A binder for this site had to cover nonpolar side chains on a largely helical surface while accommodating the charged and polar groups among them, which are costly to bury without a partner. The target was a DED domain-containing protein from bdelloid rotifers (Bdelloidea), possibly just one domain of it, and the binder was a nanobody.

Target sequence: MDQNSLRLRTLLIDIGDKLSNDDRITLGFLLADDVPRRDLDTIARDKRTSMNIIWETLINRQKITPENVDYLILRLENIRRMDLVRQLKQYSSTVKSGNPVVKSSTSSDLFNRIDP

Starting nanobody: QVQLVESGGGLVQPGGSLRLSCAASGRISSLPIMNWVRQPPGKGLEWVSGIDGRGNFIVYADSVEGRFTIIRDNDKKMVYLQMTSLKTEDTAVYYCAKDYFIKILKSRPIASEGQGTQVTVSS

Predicted structure:
């Protein structure tokens, strides 16, 4: 495992530890297209279940990579966890490297959702 | 653009069963998160259950878990709430709502377009 992959996983564990139960449930709805039901059921059935299985699924499906965490940033913005968004943006700036895939639209896949 | 019409409410005795329906009409460009919420007499809105667009993620309020089942049929543009073991505290007007987030319930009005359907549980 390279150093950036380890840093990403360490960050995701920390982010998961900071999510409230309501955060996890709300985030589960935003992840539902990209995470198998079995993994999502852990959020629905057990308030204290770790997010780590879901993080690994998102990494394995390349929704989150060491070079691009925009998928997660957008979703944390939608649940109003701007402290966690800032943490992810700081991580992203330290990796900086190369030419990450840049999405010009930050909310195109969520445009039918109700925002506060 | 999307209109939601609730139906299936009625008067039922404690322990009874009832199935609520939510019909969506209009153009839906994606499969929205669908929710049931309820308003008991003289009280604020209470979230009951939610289901994601593909039915992969389903969540219930603690007060109804094990008694209520949310079901969606995307081909018919329908969402149902199958209620069993009904209690007097389930008495409320029930609404379906699109793209509702439980975290924000207290801080904003529901974007429900329907008039709701009355459920009364009384002996």
């Amino acid at each position: 495992m390279d150093q950036n992959s380890l840093r990403l996983r360490t960050l995701l564990i920390d982010i998961g530890d900071k999510l409230s139960n309501d955060d996890r449930i709300t985030l589960g709805f935003l992840l539902a297209d990209d995470v198998p039901r079995r993994d999502l059921d852990t959020i629905a059935r057990d308030k204290r279940t770790s997010m780590n299985i879901i993080w690994e699924t998102l990494i394995n499906r390349q929704k989150i990579t060491p070079e691009n965490v925009d998928y997660l940033i957008l979703r944390l913005e939608n649940i109003r966890r701007m402290d966690l968004v800032r943490q992810l943006k700081q991580y992203s700036s330290t990796v900086k490297s190369g030419n990450p895939v840049v999405k010009s639209s930050t909310s195109s896949d969520l445009f039918n959702r109700i925002d506060p | 653009q999307v209109q939601l019409v609730e139906s299936g409410g009625g008067l039922v005795q404690p322990g009874g069963s009832l199935r609520l329906s939510c019909a969506a009409s209009g153009r839906i460009s994606s499969l929205p998160i669908m929710n049931w919420v309820r308003q008991p007499p003289g009280k604020g809105l209470e979230w009951v259950s939610g289901i994601d667009g593909r039915g992969n993620f389903i969540v219930y309020a603690d007060s109804v878990e094990g008694r209520f089942t949310i079901i969606r049929d995307n081909d018919k543009k329908m969402v149902y709430l199958q209620m069993t073991s009904l209690k007097t505290e389930d008495t409320a007007v029930y609404y379906c709502a699109k793209d509702y987030f439980i975290k924000i319930l207290k801080s904003r009005p529901i974007a429900s377009e329907g008039q709701g359907t009355q459920v009364t549980v009384s002996s």

All structures and changes in binding described here came from computation, not from experiment. Residues are numbered sequentially along each chain, without an antibody numbering scheme.

## Step 1: Ile104 to Leu

The binder's Ile104, which had no stable contact with the target, was changed to its isomer Leu. The variant scored below the starting design. It could not be placed reliably on the target, and the contacts offered no explanation.

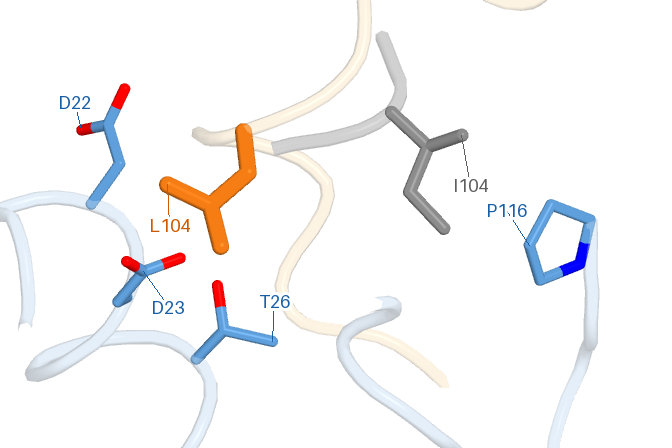
Ile104 to Leu, overlaid on the earlier pose, with the old side chain gray, the new one orange, and target residues Asp22, Asp23, Thr26 and Pro116 blue. Only one of the repeated predictions is pictured each time, with dashes for its possible hydrogen bonds; the text follows the consensus of the predictions, so the two can differ.

## Step 2: Ile33 to Tyr

Binder Ile33 rested against the target's Phe29 and was mutated to Tyr. Predicted affinity was far lower than for the starting design. No dependable binding pose emerged, perhaps because the larger ring did not fit beside Phe29.

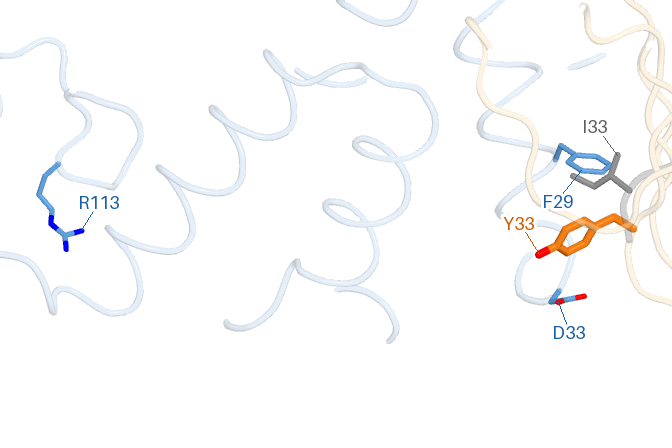
Ile33 to Tyr, with target residues Phe29, Asp33 and Arg113.

## Step 3: Val59 to Leu

Leu added one carbon at binder Val59, which touched the target's Ile25 and Phe29. The mutation was predicted to weaken binding. The pose became uncertain, suggesting that this nonpolar patch suited the shorter Val.

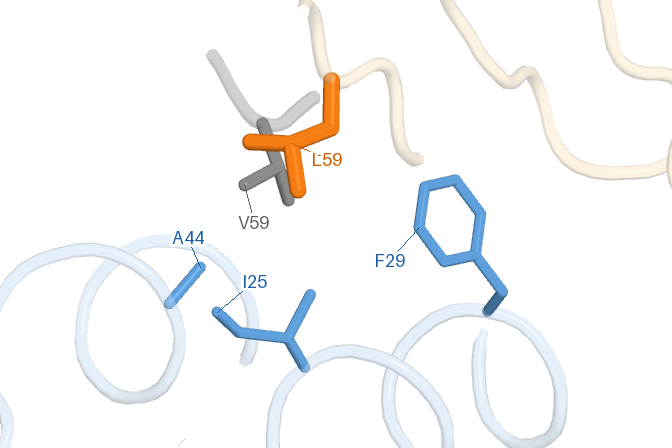
Val59 to Leu, with target residues Ile25, Phe29 and Ala44.

## Step 4: Ile102 to Tyr

Binder Ile102, which only grazed target Asp22, Ile25 and Thr26, became Tyr. The variant scored about level with the starting design and was not kept. Tyr lay against Asp22 and Ile25 and hydrogen-bonded to Asp22, but the cost of stripping water from these polar groups may have cancelled the gain.

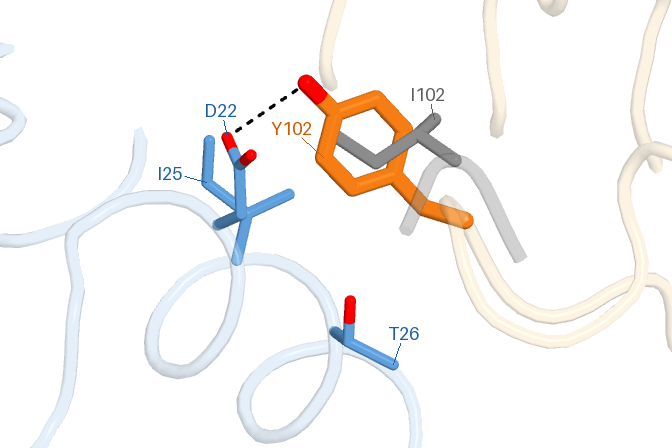
Ile102 to Tyr, with target residues Asp22, Ile25 and Thr26.

## Step 5: Asp52 to Tyr

Tyr replaced binder Asp52, which touched target Ala32 and sat near the like charge of target Asp33. This design scored far below the starting one and had no reliable pose. Any relief from charge repulsion was probably outweighed by the bulk of the ring.

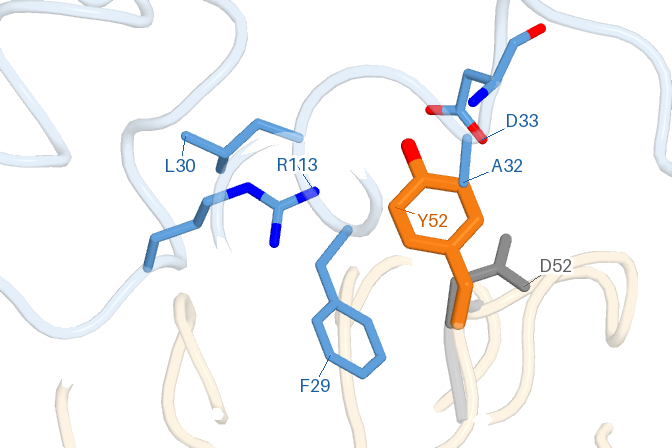
Asp52 to Tyr, overlaid on the earlier pose, with target residues including Phe29, Ala32 and Asp33.

## Step 6: Ala111 to Ser

Binder Ala111, with no persistent target contact, was changed to Ser. Predicted affinity was essentially unchanged, and Ala stayed. Ser also found no partner. Elsewhere, binder Ile102 gained contact with target Asp22, while binder Phe57 lost contact with target Ile25.

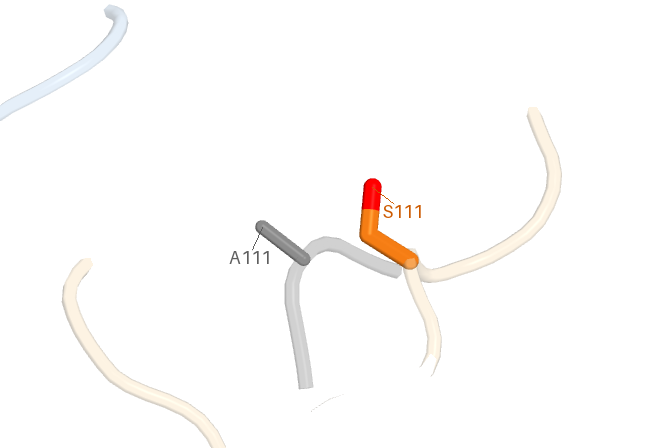
Ala111 to Ser, with the old binder overlaid on the new pose and no target residue near enough to draw.

## Step 7: Asp99 to Tyr and Arg108 to Tyr

Two charged binder residues became Tyr: Asp99, which had no regular target partner, and Arg108, which lay near the like-charged target Arg80. Together the mutations were predicted to weaken binding greatly. The complex could not be modelled with confidence, and neither mutation could be blamed alone.

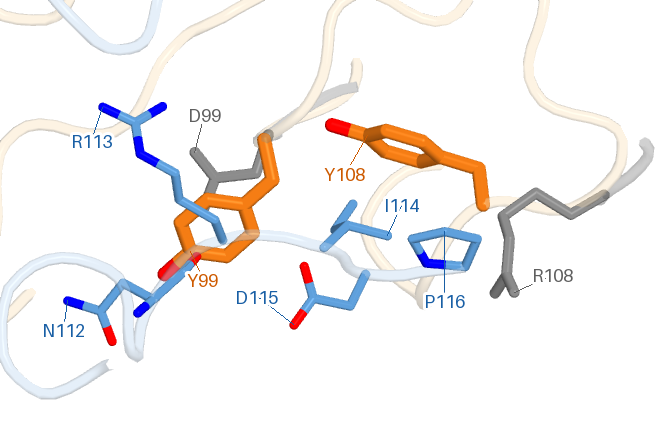
Asp99 to Tyr and Arg108 to Tyr, overlaid on the earlier pose, with target residues Asn112 through Pro116.

## Step 8: Ile33 to Ser

Small, polar Ser took the place of binder Ile33 against target Phe29. The variant scored far below the starting design. Its placement was uncertain, plausibly because Ser offered too little nonpolar surface to cover the ring.

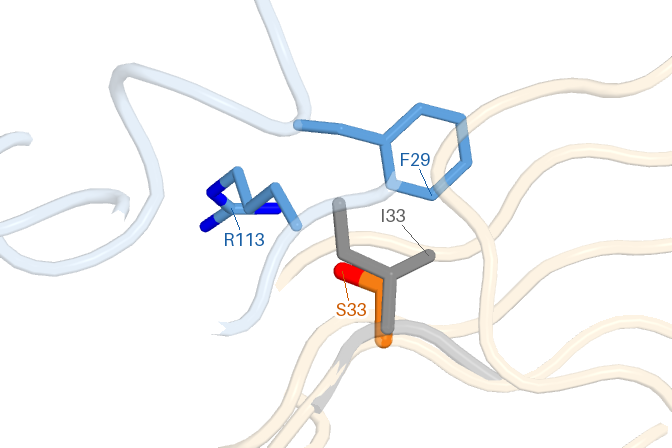
Ile33 to Ser, overlaid on the earlier pose, with target residues Phe29 and Arg113.

## Step 9: Ile33 to Glu and Lys103 to Val

Binder Ile33, beside target Phe29, became Glu, and binder Lys103 became Val. The Lys had formed a salt bridge with target Asp23 and a hydrogen bond to the backbone of target Ile79. Predicted affinity was much lower, leaving the starting nanobody as the best design so far. No trustworthy pose was found. A charge against Phe29, the loss of the salt bridge, or both could have been responsible.

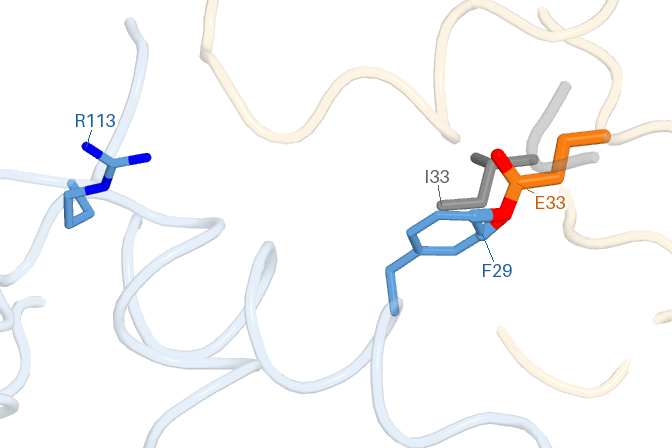
Ile33 to Glu, with target residues Phe29 and Arg113.

## Step 10: Phe101 to Asn

Binder Phe101, which lay against target Thr26 and Leu30, was mutated to Asn. The variant was predicted to bind more tightly and became the best design so far. Asn kept the Thr26 contact, and the pose shifted: binder Tyr100 now met Thr26 and Leu30, and binder Trp47 reached target Ile25. Removing the ring apparently let other side chains settle onto the helix.

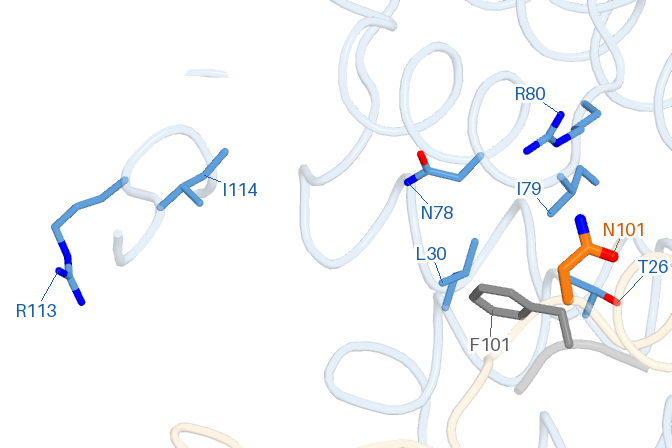
Phe101 to Asn, with target residues including Thr26, Leu30, Asn78 and Ile79.

## Step 11: Asp52 to Ser and Ile104 to Trp

Binder Asp52, touching target Ala32 and close to target Asp33, became Ser, while binder Ile104, now brushing target Arg80, became Trp. The pair scored above the best design so far, and both were carried forward with Asn101. Ser52 lightly touched target Phe29 and Ala32, Trp104 had no stable contact, and binder Phe57 gained target Ile43. Relief of repulsion from Asp33 without added bulk was a plausible cause, although neither mutation was tested alone.

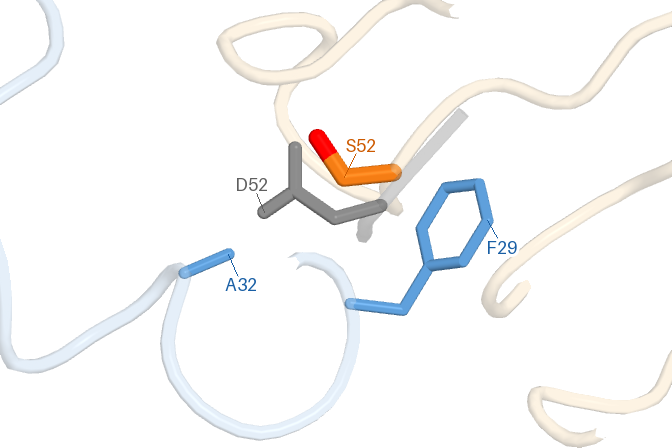
Asp52 to Ser, with target residues Phe29 and Ala32.

## Step 12: Lys103 to Tyr

Tyr replaced binder Lys103, which leaned on target Asp22 and formed a salt bridge with Asp23. This variant was predicted to bind far more weakly than the best design so far. Tyr still touched both aspartates but could not supply the salt bridge, implying that charge mattered more here than contact alone.

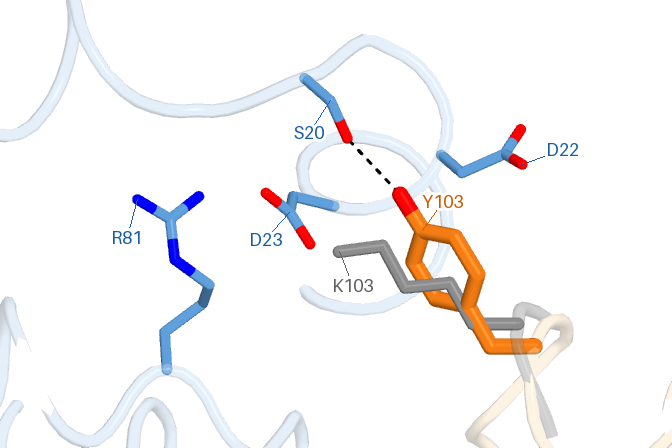
Lys103 to Tyr, with target residues Ser20, Asp22, Asp23 and Arg81.

## Step 13: Ile33 to Leu

Binder Ile33, still against target Phe29, was changed to Leu, which branches one carbon farther from the backbone. It scored below the best design so far. Leu retained Phe29, but binder Trp47 lost target Ile25 and binder Ile102 lost target Asp22. The different shape may have nudged the rest of the interface out of position.

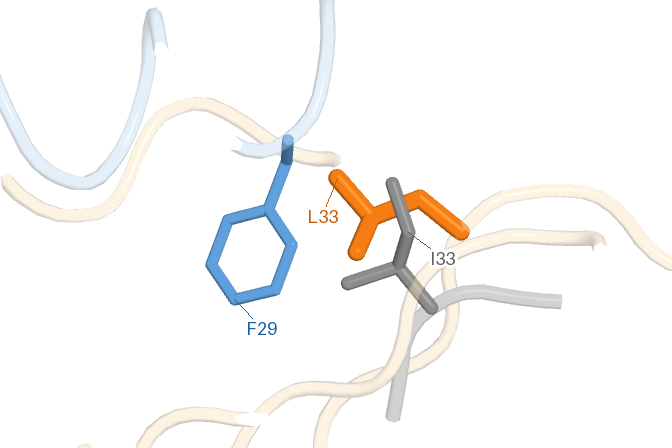
Ile33 to Leu, with target residue Phe29.

## Step 14: Ile33 to Val

The same partner of target Phe29, binder Ile33, was changed to Val, which branches like Ile but is one carbon smaller. The mutation was predicted to strengthen binding and was kept. Val maintained the contact, and binder Ser52 now also sat against Phe29. A compact nonpolar side chain probably allowed a closer fit than Ile, Leu or Tyr, while covering the ring as Ser at position 33 could not.

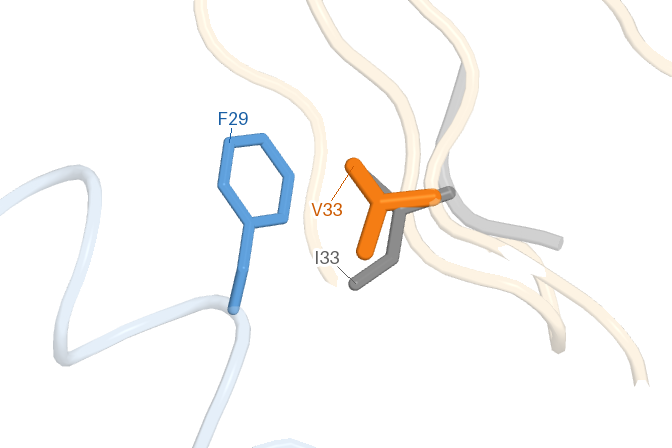
Ile33 to Val, with target residue Phe29.

## Step 15: Arg54 to His and Ile102 to Glu

Binder Arg54, salt-bridged to target Asp33, became His, and binder Ile102 became Glu. By now Ile102 contacted target Asp22 and Ile25 and made a backbone hydrogen bond to target Thr26. Predicted affinity was far lower than for the best design so far, and the pose was unresolved. Mostly neutral His likely gave up the salt bridge, and Glu may have repelled Asp22, but their effects could not be separated.

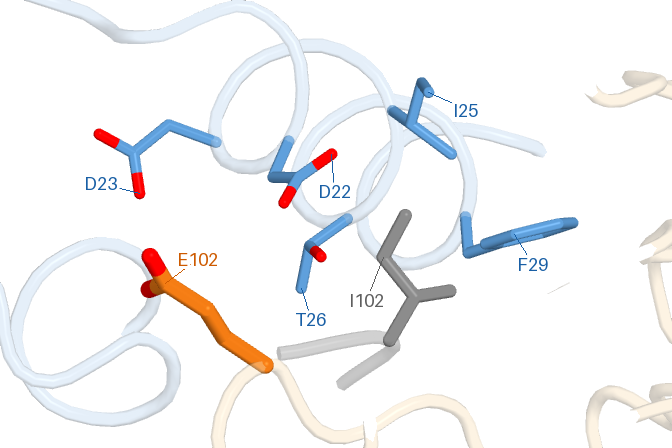
Ile102 to Glu, overlaid on the earlier pose, with target residues Asp22, Ile25, Thr26 and Phe29.

## Step 16: Asn101 to Gly

Gly replaced binder Asn101, which rested on target Thr26. The variant scored far below the best design so far. Gly scarcely reached Thr26, and binder Ser52, Tyr100 and Ile102 lost their contacts with target Phe29, Thr26 and Asp22, respectively. Smaller was therefore not always better here, perhaps because Gly left a gap or made the loop too flexible.

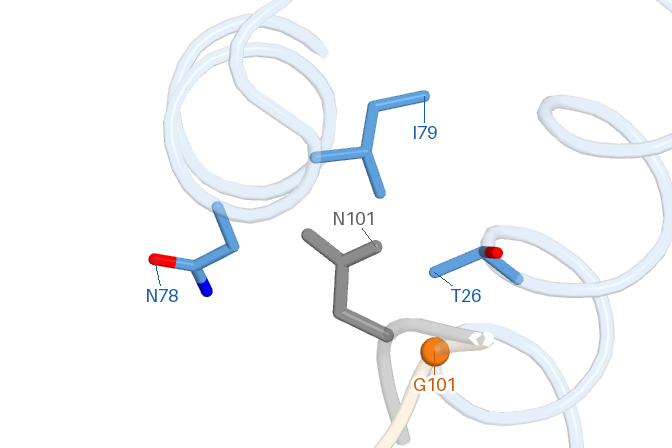
Asn101 to Gly, with target residues Thr26, Asn78 and Ile79.

## Step 17: Ile102 to Phe

Binder Ile102, touching target Asp22 and Ile25 with its backbone bonded to Thr26, was mutated to Phe. This was predicted to weaken binding sharply. Phe touched the same residues, but the hydrogen bond disappeared, binder Ser52 lost target Phe29, and binder Tyr100 lost Thr26. The ring may have displaced the loop. The similar Tyr had been tolerated in step 4, possibly because this position sat more loosely in the earlier pose.

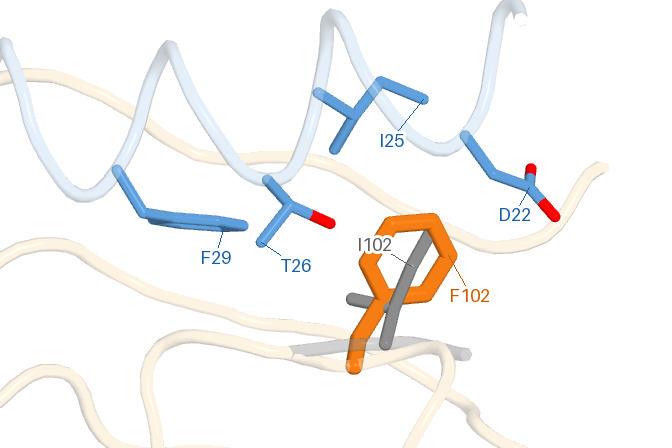
Ile102 to Phe, with target residues Asp22, Ile25, Thr26 and Phe29.

## The overall picture

The best design was that of step 14, combining Ile33 to Val, Asp52 to Ser, Phe101 to Asn and Ile104 to Trp. It scored far above the starting design, and its interface was modelled with moderate confidence.

Final nanobody: QVQLVESGGGLVQPGGSLRLSCAASGRISSLPVMNWVRQPPGKGLEWVSGISGRGNFIVYADSVEGRFTIIRDNDKKMVYLQMTSLKTEDTAVYYCAKDYNIKWLKSRPIASEGQGTQVTVSS

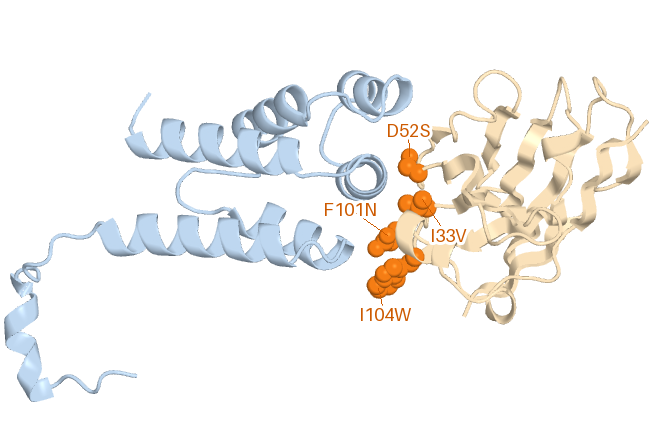
The final complex, with the target pale blue, the binder pale orange, and side chains that differ from the start as orange spheres.

The predictions favored a snug nonpolar center around target Ile25 and Phe29, built from binder Val33, Trp47, Phe57 and Val59. Position 33 did best with a compact, beta-branched hydrophobic side chain, and position 52 with small, neutral Ser, though that came paired with Trp104. Near target Thr26, they favored mid-sized Asn at binder position 101, flanked by Tyr100 and by Ile102 with its backbone hydrogen bond.

Around this center, the favored design matched charges: binder Lys103, Arg54, Lys106 and Asp62 paired with target Asp23, Asp33, Asp22 and Lys47, respectively, although only Lys103 was mutated alone. The predictions argued against bulky rings at binder positions 33 and 52, a polar residue at 33, Leu at 33 or 59, Gly at 101, Phe at 102 in the final pose, and giving up the positive charge at 103.